# Shaping a minibinder against a RelE/ParE family toxin

A lone arginine sits on a loop between helices, the only positively charged residue in a site otherwise made of acidic, polar and nonpolar side chains. The site belongs to the target, a bacterial RelE/ParE family toxin from a type II toxin-antitoxin system.

Target sequence: MAYKLAIPEHTEHQIDKCISYIVNTLRNPSAASAVLDDIEHAYDLLEETAESFAFCKDPYLQSKGYRKLTLEKHDYVFIYRVDGETVYLAGFFHMLENYRTKL

Starting minibinder, 64 residues: SSRAYIEIMARIAHNLDKEALRAALPVLEQIREEIRRAGIRSEEDAETAELSEEVIAEIERLIA

In silico complex, binder last:
């Protein structure tokens, strides 16, 4: 069964901040474009099979139904929840961030 | 993913310094060329092509 993505404004802002950092601080717009390609691949996976990925290991996040999808080629994660046929993208983070406190 | 990059740049370009804008411009120009070569096959394609032209023009003004 296919899912519909719900991408709240705060998650879009997290992606924008990531891209802005790569372009503005790292001076690497080609890498920013590559990260966006990887993000769109993650969207395709979630639209196809969101319930195939594991729940977060952190007990608090797991109790709230949060799952984690790590990007295939870059060190970023989506934290998300499935509500019926909707995938709620709760946040986008660098893998090393303490994202438990930001959800 | 050409569309996603163009849309994000539309939102953040005015917050980038000139050196970052100069670095980003060639990537956007490459995307514009890819769109031009692929052609317009839908209203969404036309909207993306128009946005790419607008973003590039805005960045060129910010650099000037």
């Amino acid at each position: 069964m296919a899912y519909k993505l719900a991408i709240p404004e705060h998650t879009e802002h997290q992606i924008d901040k990531c891209i802005s950092y790569i372009v503005n601080t790292l001076r690497n717009p080609s890498a920013a474009s590559a990260v966006l390609d990887d993000i769109e691949h993650a969207y395709d996976l979630l639209e196809e099979t969101a319930e195939s990925f594991a729940f977060c290991k952190d007990p608090y996040l797991q109790s709230k139904g949060y799952r984690k999808l790590t990007l295939e080629k870059h060190d970023y994660v989506f934290i998300y929840r499935v509500d019926g046929e909707t995938v709620y993208l709760a946040g986008f983070f660098h893998m090393l961030e303490n994202y438990r406190t930001k959800l | 993913s050409s569309r996603a990059y163009i849309e994000i740049m539309a939102r953040i370009a005015h917050n980038l310094d000139k050196e970052a804008l100069r670095a980003a411009l060639p990537v956007l120009e490459q995307i514009r060329e890819e769109i031009r070569r692929a052609g317009i096959r839908s209203e969404e394609d036309a909207e993306t092509a128009e946005l790419s032209e607008e973003v590039i023009a805005e960045i060129e003004r910010l650099i000037a």

Every structure and binding effect described here is computed, not measured. Each step mutates the incumbent, meaning the best binder so far, and is judged against it.

## Step 1: A24→K

Binder A24, in helix 2, grazes target V23 and P29. What's the effect of A24→K on binding?

Result: Negative, by prediction. The variant has no reliable pose, so its contacts are unknown. A long, charged lysine may be unwelcome beside these nonpolar residues.

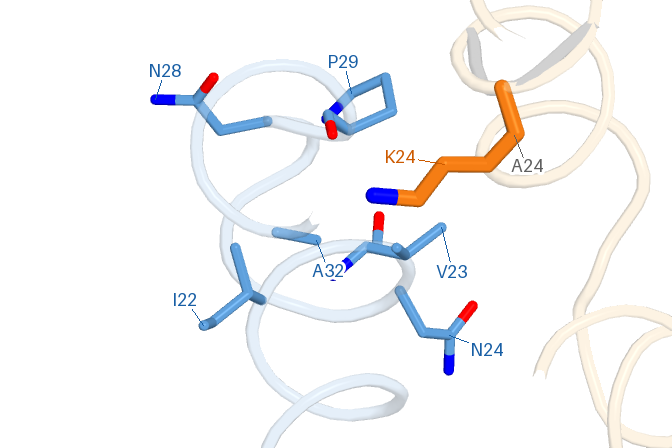
A24→K laid onto the earlier pose near target V23, N24 and P29, with the old side chain gray, the new one orange and target residues blue. Only one of the repeated predictions is pictured each time, with dashes for its possible hydrogen bonds; only those that persist from model to model count as bonds in the text.

## Step 2: E19→S

Binder E19, in helix 2, only brushes target R27. Is E19→S a gain-of-affinity mutation?

Result: No, predicted affinity is essentially unchanged, and E19 stays. Serine makes no lasting target contact, which suggests that the glutamate's charge adds little.

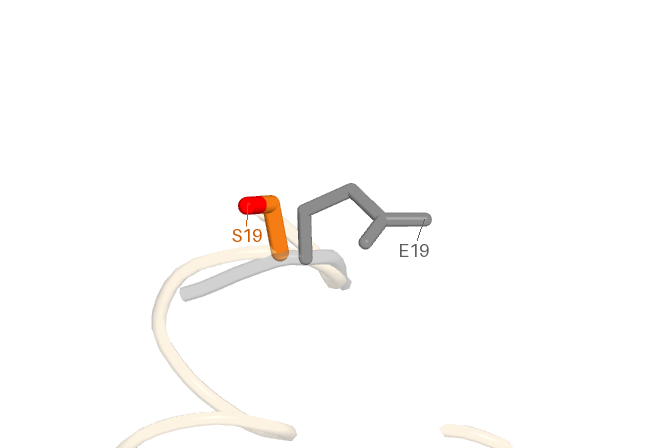
E19→S, with the old binder laid onto the new pose.

## Step 3: I12→Y and D17→S

Binder I12, in helix 1, rests against target D16 and S20. Binder loop residue D17 forms a backbone hydrogen bond with target N24 and a salt bridge with R27. I'm curious: do I12→Y and D17→S leave the target bound more firmly?

Result: No, less firmly in the model. No dependable pose emerges. Tyrosine may crowd the target helix, and serine cannot form a salt bridge, but their effects are not separated.

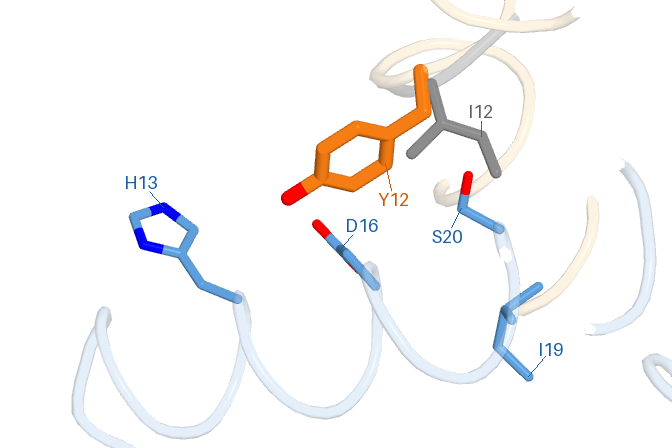
I12→Y laid onto the earlier pose, near target H13, D16, I19 and S20.

## Step 4: I12→N and E19→W

Binder I12 lies against target D16 and S20, while binder E19 skims target R27. How do I12→N and E19→W affect binding?

Result: Negatively, as computed. The binder cannot be placed with confidence. Losing isoleucine's nonpolar surface is a plausible cause, though the bulky tryptophan could also contribute.

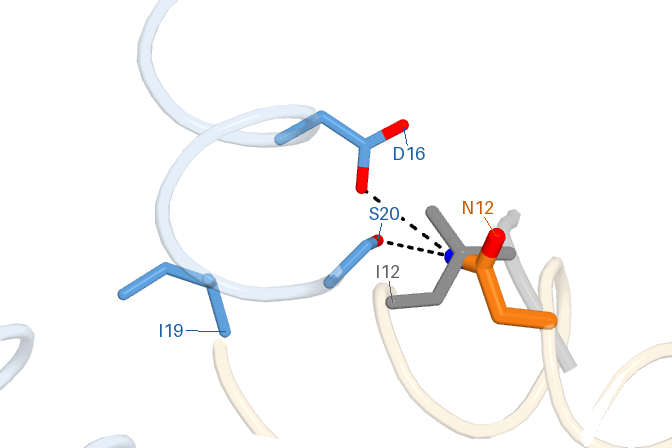
I12→N beside target D16, I19 and S20.

## Step 5: D17→N

Binder D17 links the loop to target N24 and R27. Does D17→N bring a gain in affinity?

Result: No, it reduces predicted affinity, and the pose is uncertain. Asparagine has nearly the shape of aspartate without the charge, so the salt bridge to target R27 probably matters.

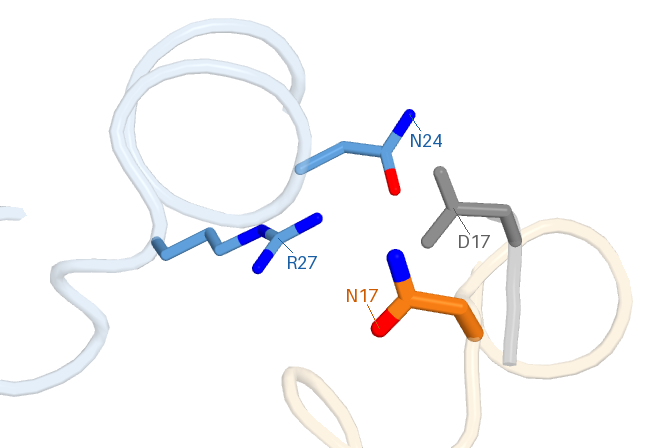
D17→N beside target N24 and R27.

## Step 6: A4→L

Binder A4, in helix 1, sits against target E40. Does A4→L hold the target more firmly than the incumbent does?

Result: Yes, far more firmly by prediction, and L4 is carried forward. Leucine keeps the contact with target E40 and reaches L36. Elsewhere, binder I8 now meets target D16, and binder A20 meets target R27. The larger nonpolar side chain likely fills space that alanine leaves empty, helping to seat the whole binder.

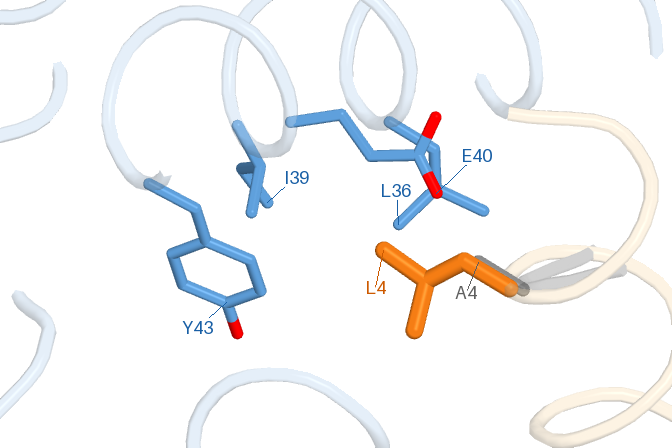
A4→L among target L36, I39, E40 and Y43.

## Step 7: V27→A

Binder V27, in helix 2, leans on target P29. What does V27→A do to binding?

Result: Negative, and the computed loss is large. Alanine has no stable target contact, and binder A20 loses target R27, although binder L4 picks up target I39. Valine's branches seem necessary to reach the proline ring and steady helix 2.

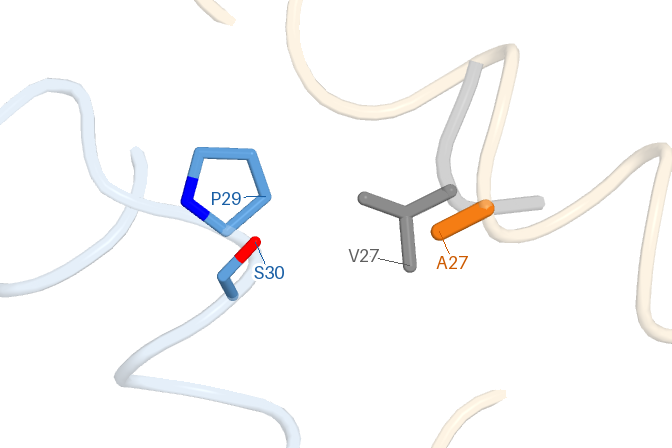
V27→A near target P29 and S30.

## Step 8: S2→G

Binder S2, in the N-terminal loop, has no persistent target contact. Is S2→G a gain-of-affinity mutation?

Result: No, modelled affinity is about the same, so the incumbent stands. Glycine grazes target E40, binder S1 and L4 gain hydrogen bonds to that glutamate, and L4 reaches target I39. These extra contacts bring no clear benefit.

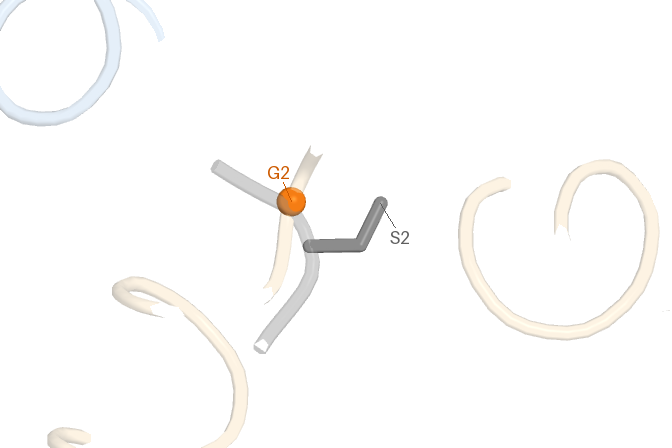
Close-up of S2→G in the binder.

## Step 9: S1→Y

Binder S1, at the tip of the chain, makes a backbone hydrogen bond with target E40. I'd welcome your insight: does S1→Y leave the target more firmly bound?

Result: No, far less firmly, as predicted. Tyrosine finds no steady partner. Binder R3 and L4 form backbone hydrogen bonds with target E40 instead, and L4 touches target I39, without making up the loss. A small polar residue may fit better beside this acidic patch.

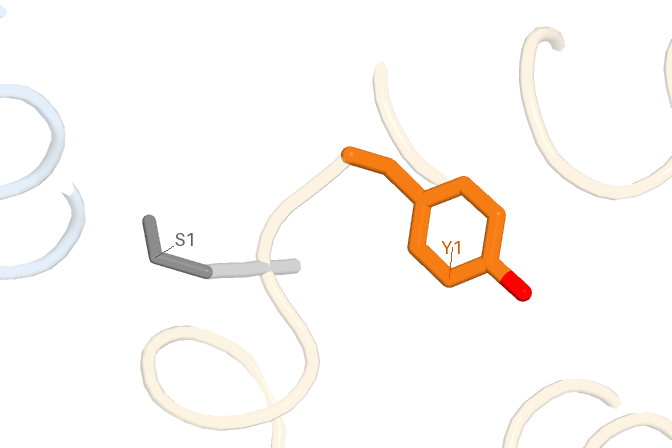
S1→Y, with the old binder laid onto the new pose.

## Step 10: Y5→F and I8→T

In helix 1, binder Y5 contacts target S33 and L36, and binder I8 contacts target D16, I19 and L36. What's the effect of Y5→F with I8→T?

Result: Positive in the model, and both join the incumbent. F5 adds target A32, while T8 keeps target I19 and L36 but leaves D16. Binder L4 gains target Y43, and binder R11 gains packing and a salt bridge with target E12. Dropping the hydroxyl may suit the ring's largely nonpolar surroundings, and threonine may sit more easily near an aspartate, but neither mutation is tested alone.

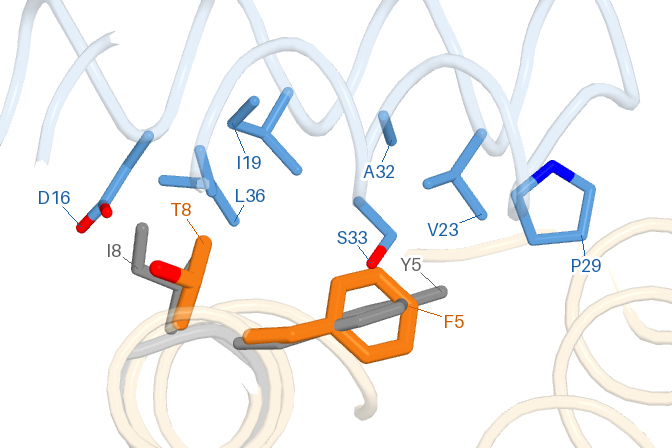
Y5→F and I8→T with target D16, I19, A32, S33 and L36.

## Step 11: L4→Y and R11→E

Binder L4 nestles against target L36, E40 and Y43. Binder R11, also in helix 1, forms salt bridges with target E12 and D16. Do L4→Y and R11→E raise affinity?

Result: No, predicted affinity falls sharply. Y4 retains target E40 and Y43 but loses L36. E11 forfeits both salt bridges and puts a negative charge near target D16. Repulsion and poorer packing could each contribute.

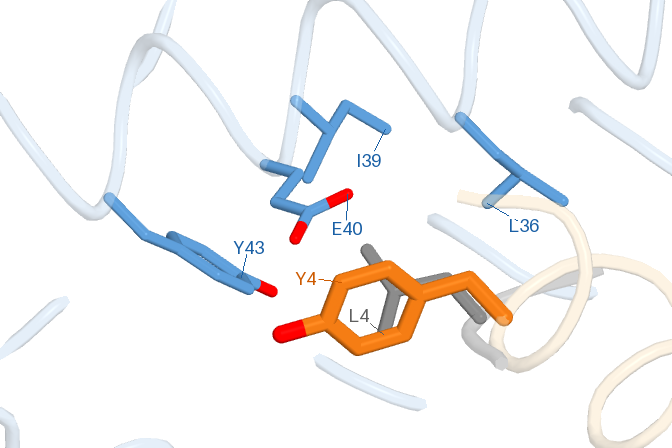
L4→Y among target L36, I39, E40 and Y43.

## Step 12: A23→G

Binder A23, in helix 2, rests on target P29. Is the target held more firmly after A23→G?

Result: No, about as firmly by computation, and A23 stays. Glycine only skims the proline, which binder A24 stops packing against, while binder E19 settles against target R27. The methyl group appears dispensable.

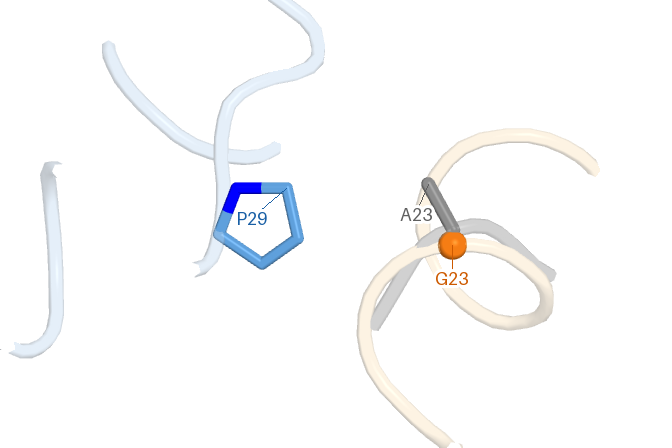
A23→G beside target P29.

## Step 13: A20→M

Binder A20, in helix 2, tucks against target V23, N24 and R27. What's the effect of A20→M on binding?

Result: Strongly negative, by prediction. Methionine keeps target V23 and R27 but loses N24. The space is probably too shallow for a long side chain, which would hinder the binder's close approach.

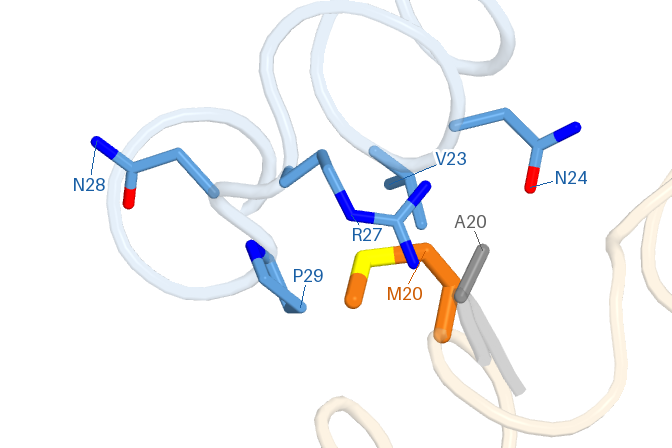
A20→M near target V23, N24 and R27.

## Step 14: S2→G

Binder S2 still lacks a steady target partner in the incumbent, which now carries F5 and T8. Is S2→G a gain-of-affinity mutation here?

Result: Yes, computed affinity improves, and G2 is carried forward. Glycine lightly touches target D37 and E40. Its flexibility may help the chain's end settle in this background, but the contacts do not explain why the same mutation is neutral in step 8.

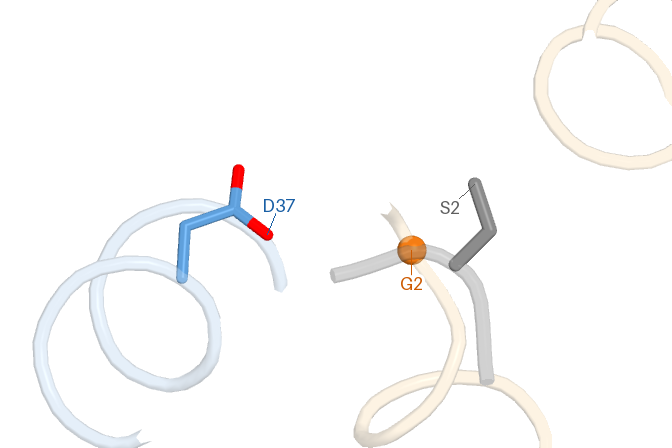
S2→G near target D37.

## Step 15: T8→I and I31→L

Binder T8 contacts target I19 and L36, and binder I31, in helix 2, brushes target S33. I wonder, do T8→I and I31→L leave the target bound more firmly?

Result: No, less firmly in the model. I8 again presses on target D16, and L31 has no stable target contact. This fits a preference for threonine at position 8, though the second mutation could be responsible.

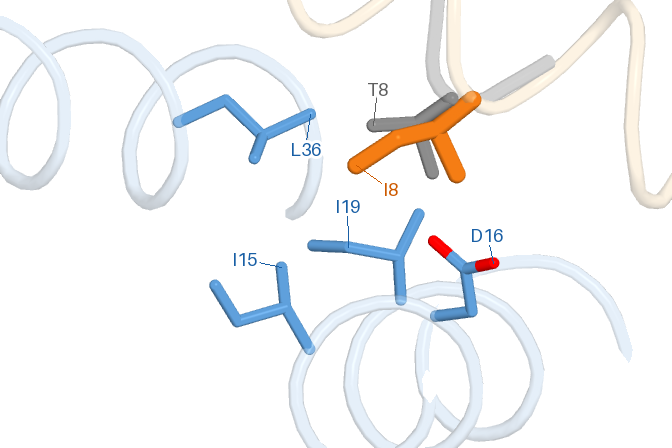
T8→I among target I15, D16, I19 and L36.

## Step 16: A20→E

Binder A20 lies close against target V23, N24 and R27. What's the effect of A20→E?

Result: Negative, as computed. Glutamate keeps those neighbors and forms a salt bridge with target R27. However, binder D17 loses its own bridge to that arginine, and binder A23 loses target P29. The new acid seems to compete with the existing one while its bulk disturbs nearby packing.

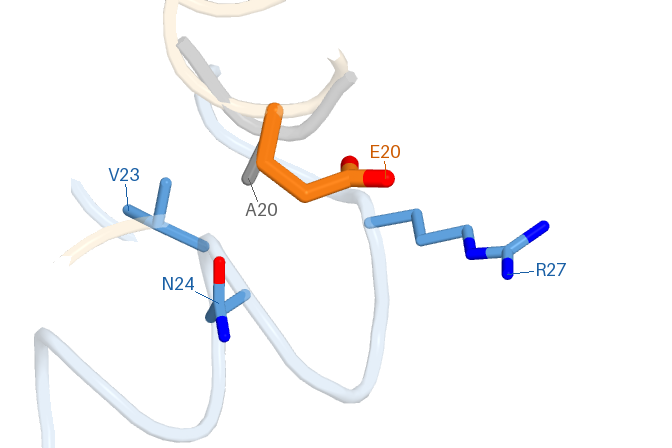
A20→E beside target V23, N24 and R27.

## Step 17: S1→M and A20→Q

Binder S1 hydrogen-bonds to target E40, and binder A20 meets target V23, N24 and R27. Do S1→M and A20→Q improve affinity?

Result: No, they greatly reduce predicted affinity. M1 loses the hydrogen bond and merely grazes target D37 and E40. Q20 keeps alanine's partners, but the salt bridge from binder D17 to target R27 disappears. Losing polar anchors at both ends of the interface may explain the size of the drop.

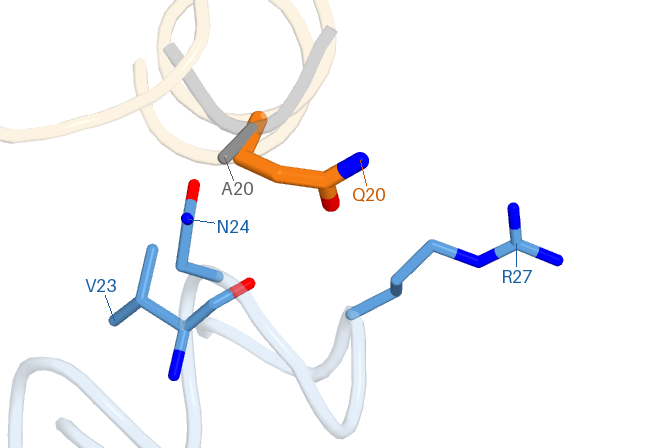
A20→Q beside target V23, N24 and R27.

## Step 18: T8→V and A20→Q

Binder T8 rests on target I19 and L36, and binder A20 on target V23, N24 and R27. Do T8→V and A20→Q give a firmer hold than the incumbent's?

Result: No, the modelled hold is weaker. V8 adds target D16 and Q20 keeps the same neighbors, but binder F5 loses target A32 and binder D17 again loses its salt bridge. That break recurs in both glutamine variants, casting suspicion on Q20 without clearing valine.

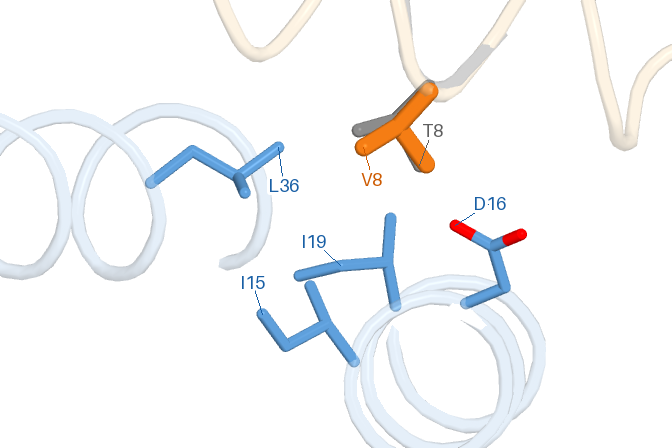
T8→V among target I15, D16, I19 and L36.

## Step 19: A23→G

Binder A23 still sits against target P29. With G2 in place, what's the effect of A23→G?

Result: Neutral, by prediction, so the incumbent remains. Glycine just brushes the proline, and binder A24 again loses its contact there. As in step 12, these alanine contacts appear to count for little.

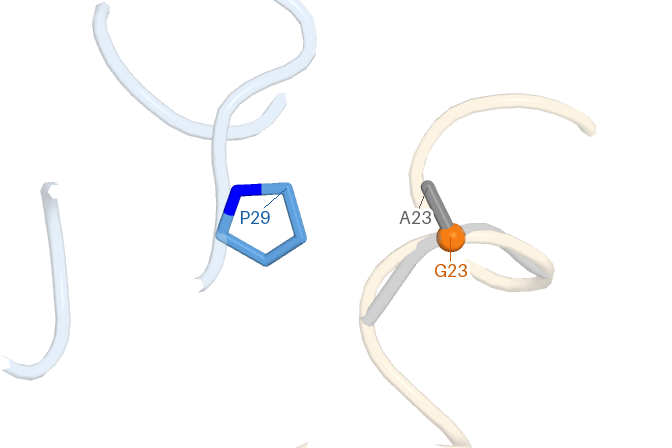
A23→G next to target P29.

## The resulting design

The best design is the one from step 14, carrying S2→G, A4→L, Y5→F and I8→T. It is predicted to bind far better than the starting design, and its interface is modelled with confidence.

Final sequence: SGRLFIETMARIAHNLDKEALRAALPVLEQIREEIRRAGIRSEEDAETAELSEEVIAEIERLIA

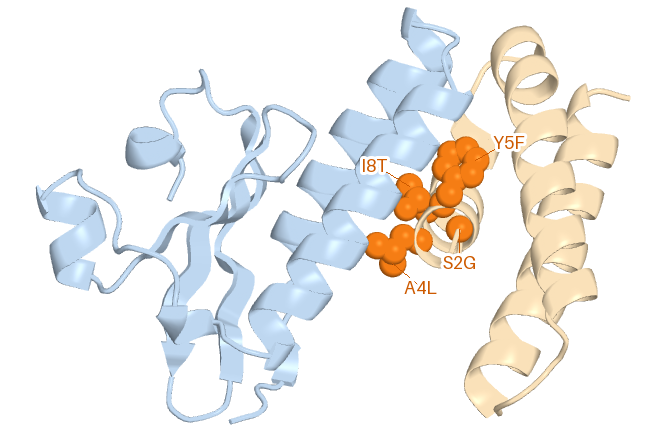
The whole final complex, with the target pale blue, the binder pale orange and the side chains that differ from the start as orange spheres.

## What does this target want from a binder?

Along binder helix 1, the predictions favor well-fitted nonpolar side chains. Leucine at position 4, against target L36, I39, E40 and Y43, gives the clearest gain. Phenylalanine at 5 and threonine at 8 are favored as a pair around target L36. Isoleucine at 12 looks worth keeping, although it is only replaced alongside other mutations. In helix 2, position 27 needs valine's reach to target P29, whereas position 23 tolerates glycine and position 19 tolerates serine.

The predictions also favor complementary charges in particular places: aspartate at binder position 17 for target R27 and, on less direct evidence, arginine at 11 for target E12 and D16. Small residues are preferred elsewhere, with alanine at 20, serine at 1 to hydrogen-bond with target E40, and glycine at 2 once F5 and T8 are present.

They argue against bulk at binder positions 1 and 20, trimming position 27, neutralizing position 17 and probably placing an acid at 11. Even a new salt bridge can lower predicted affinity when it displaces one already in place.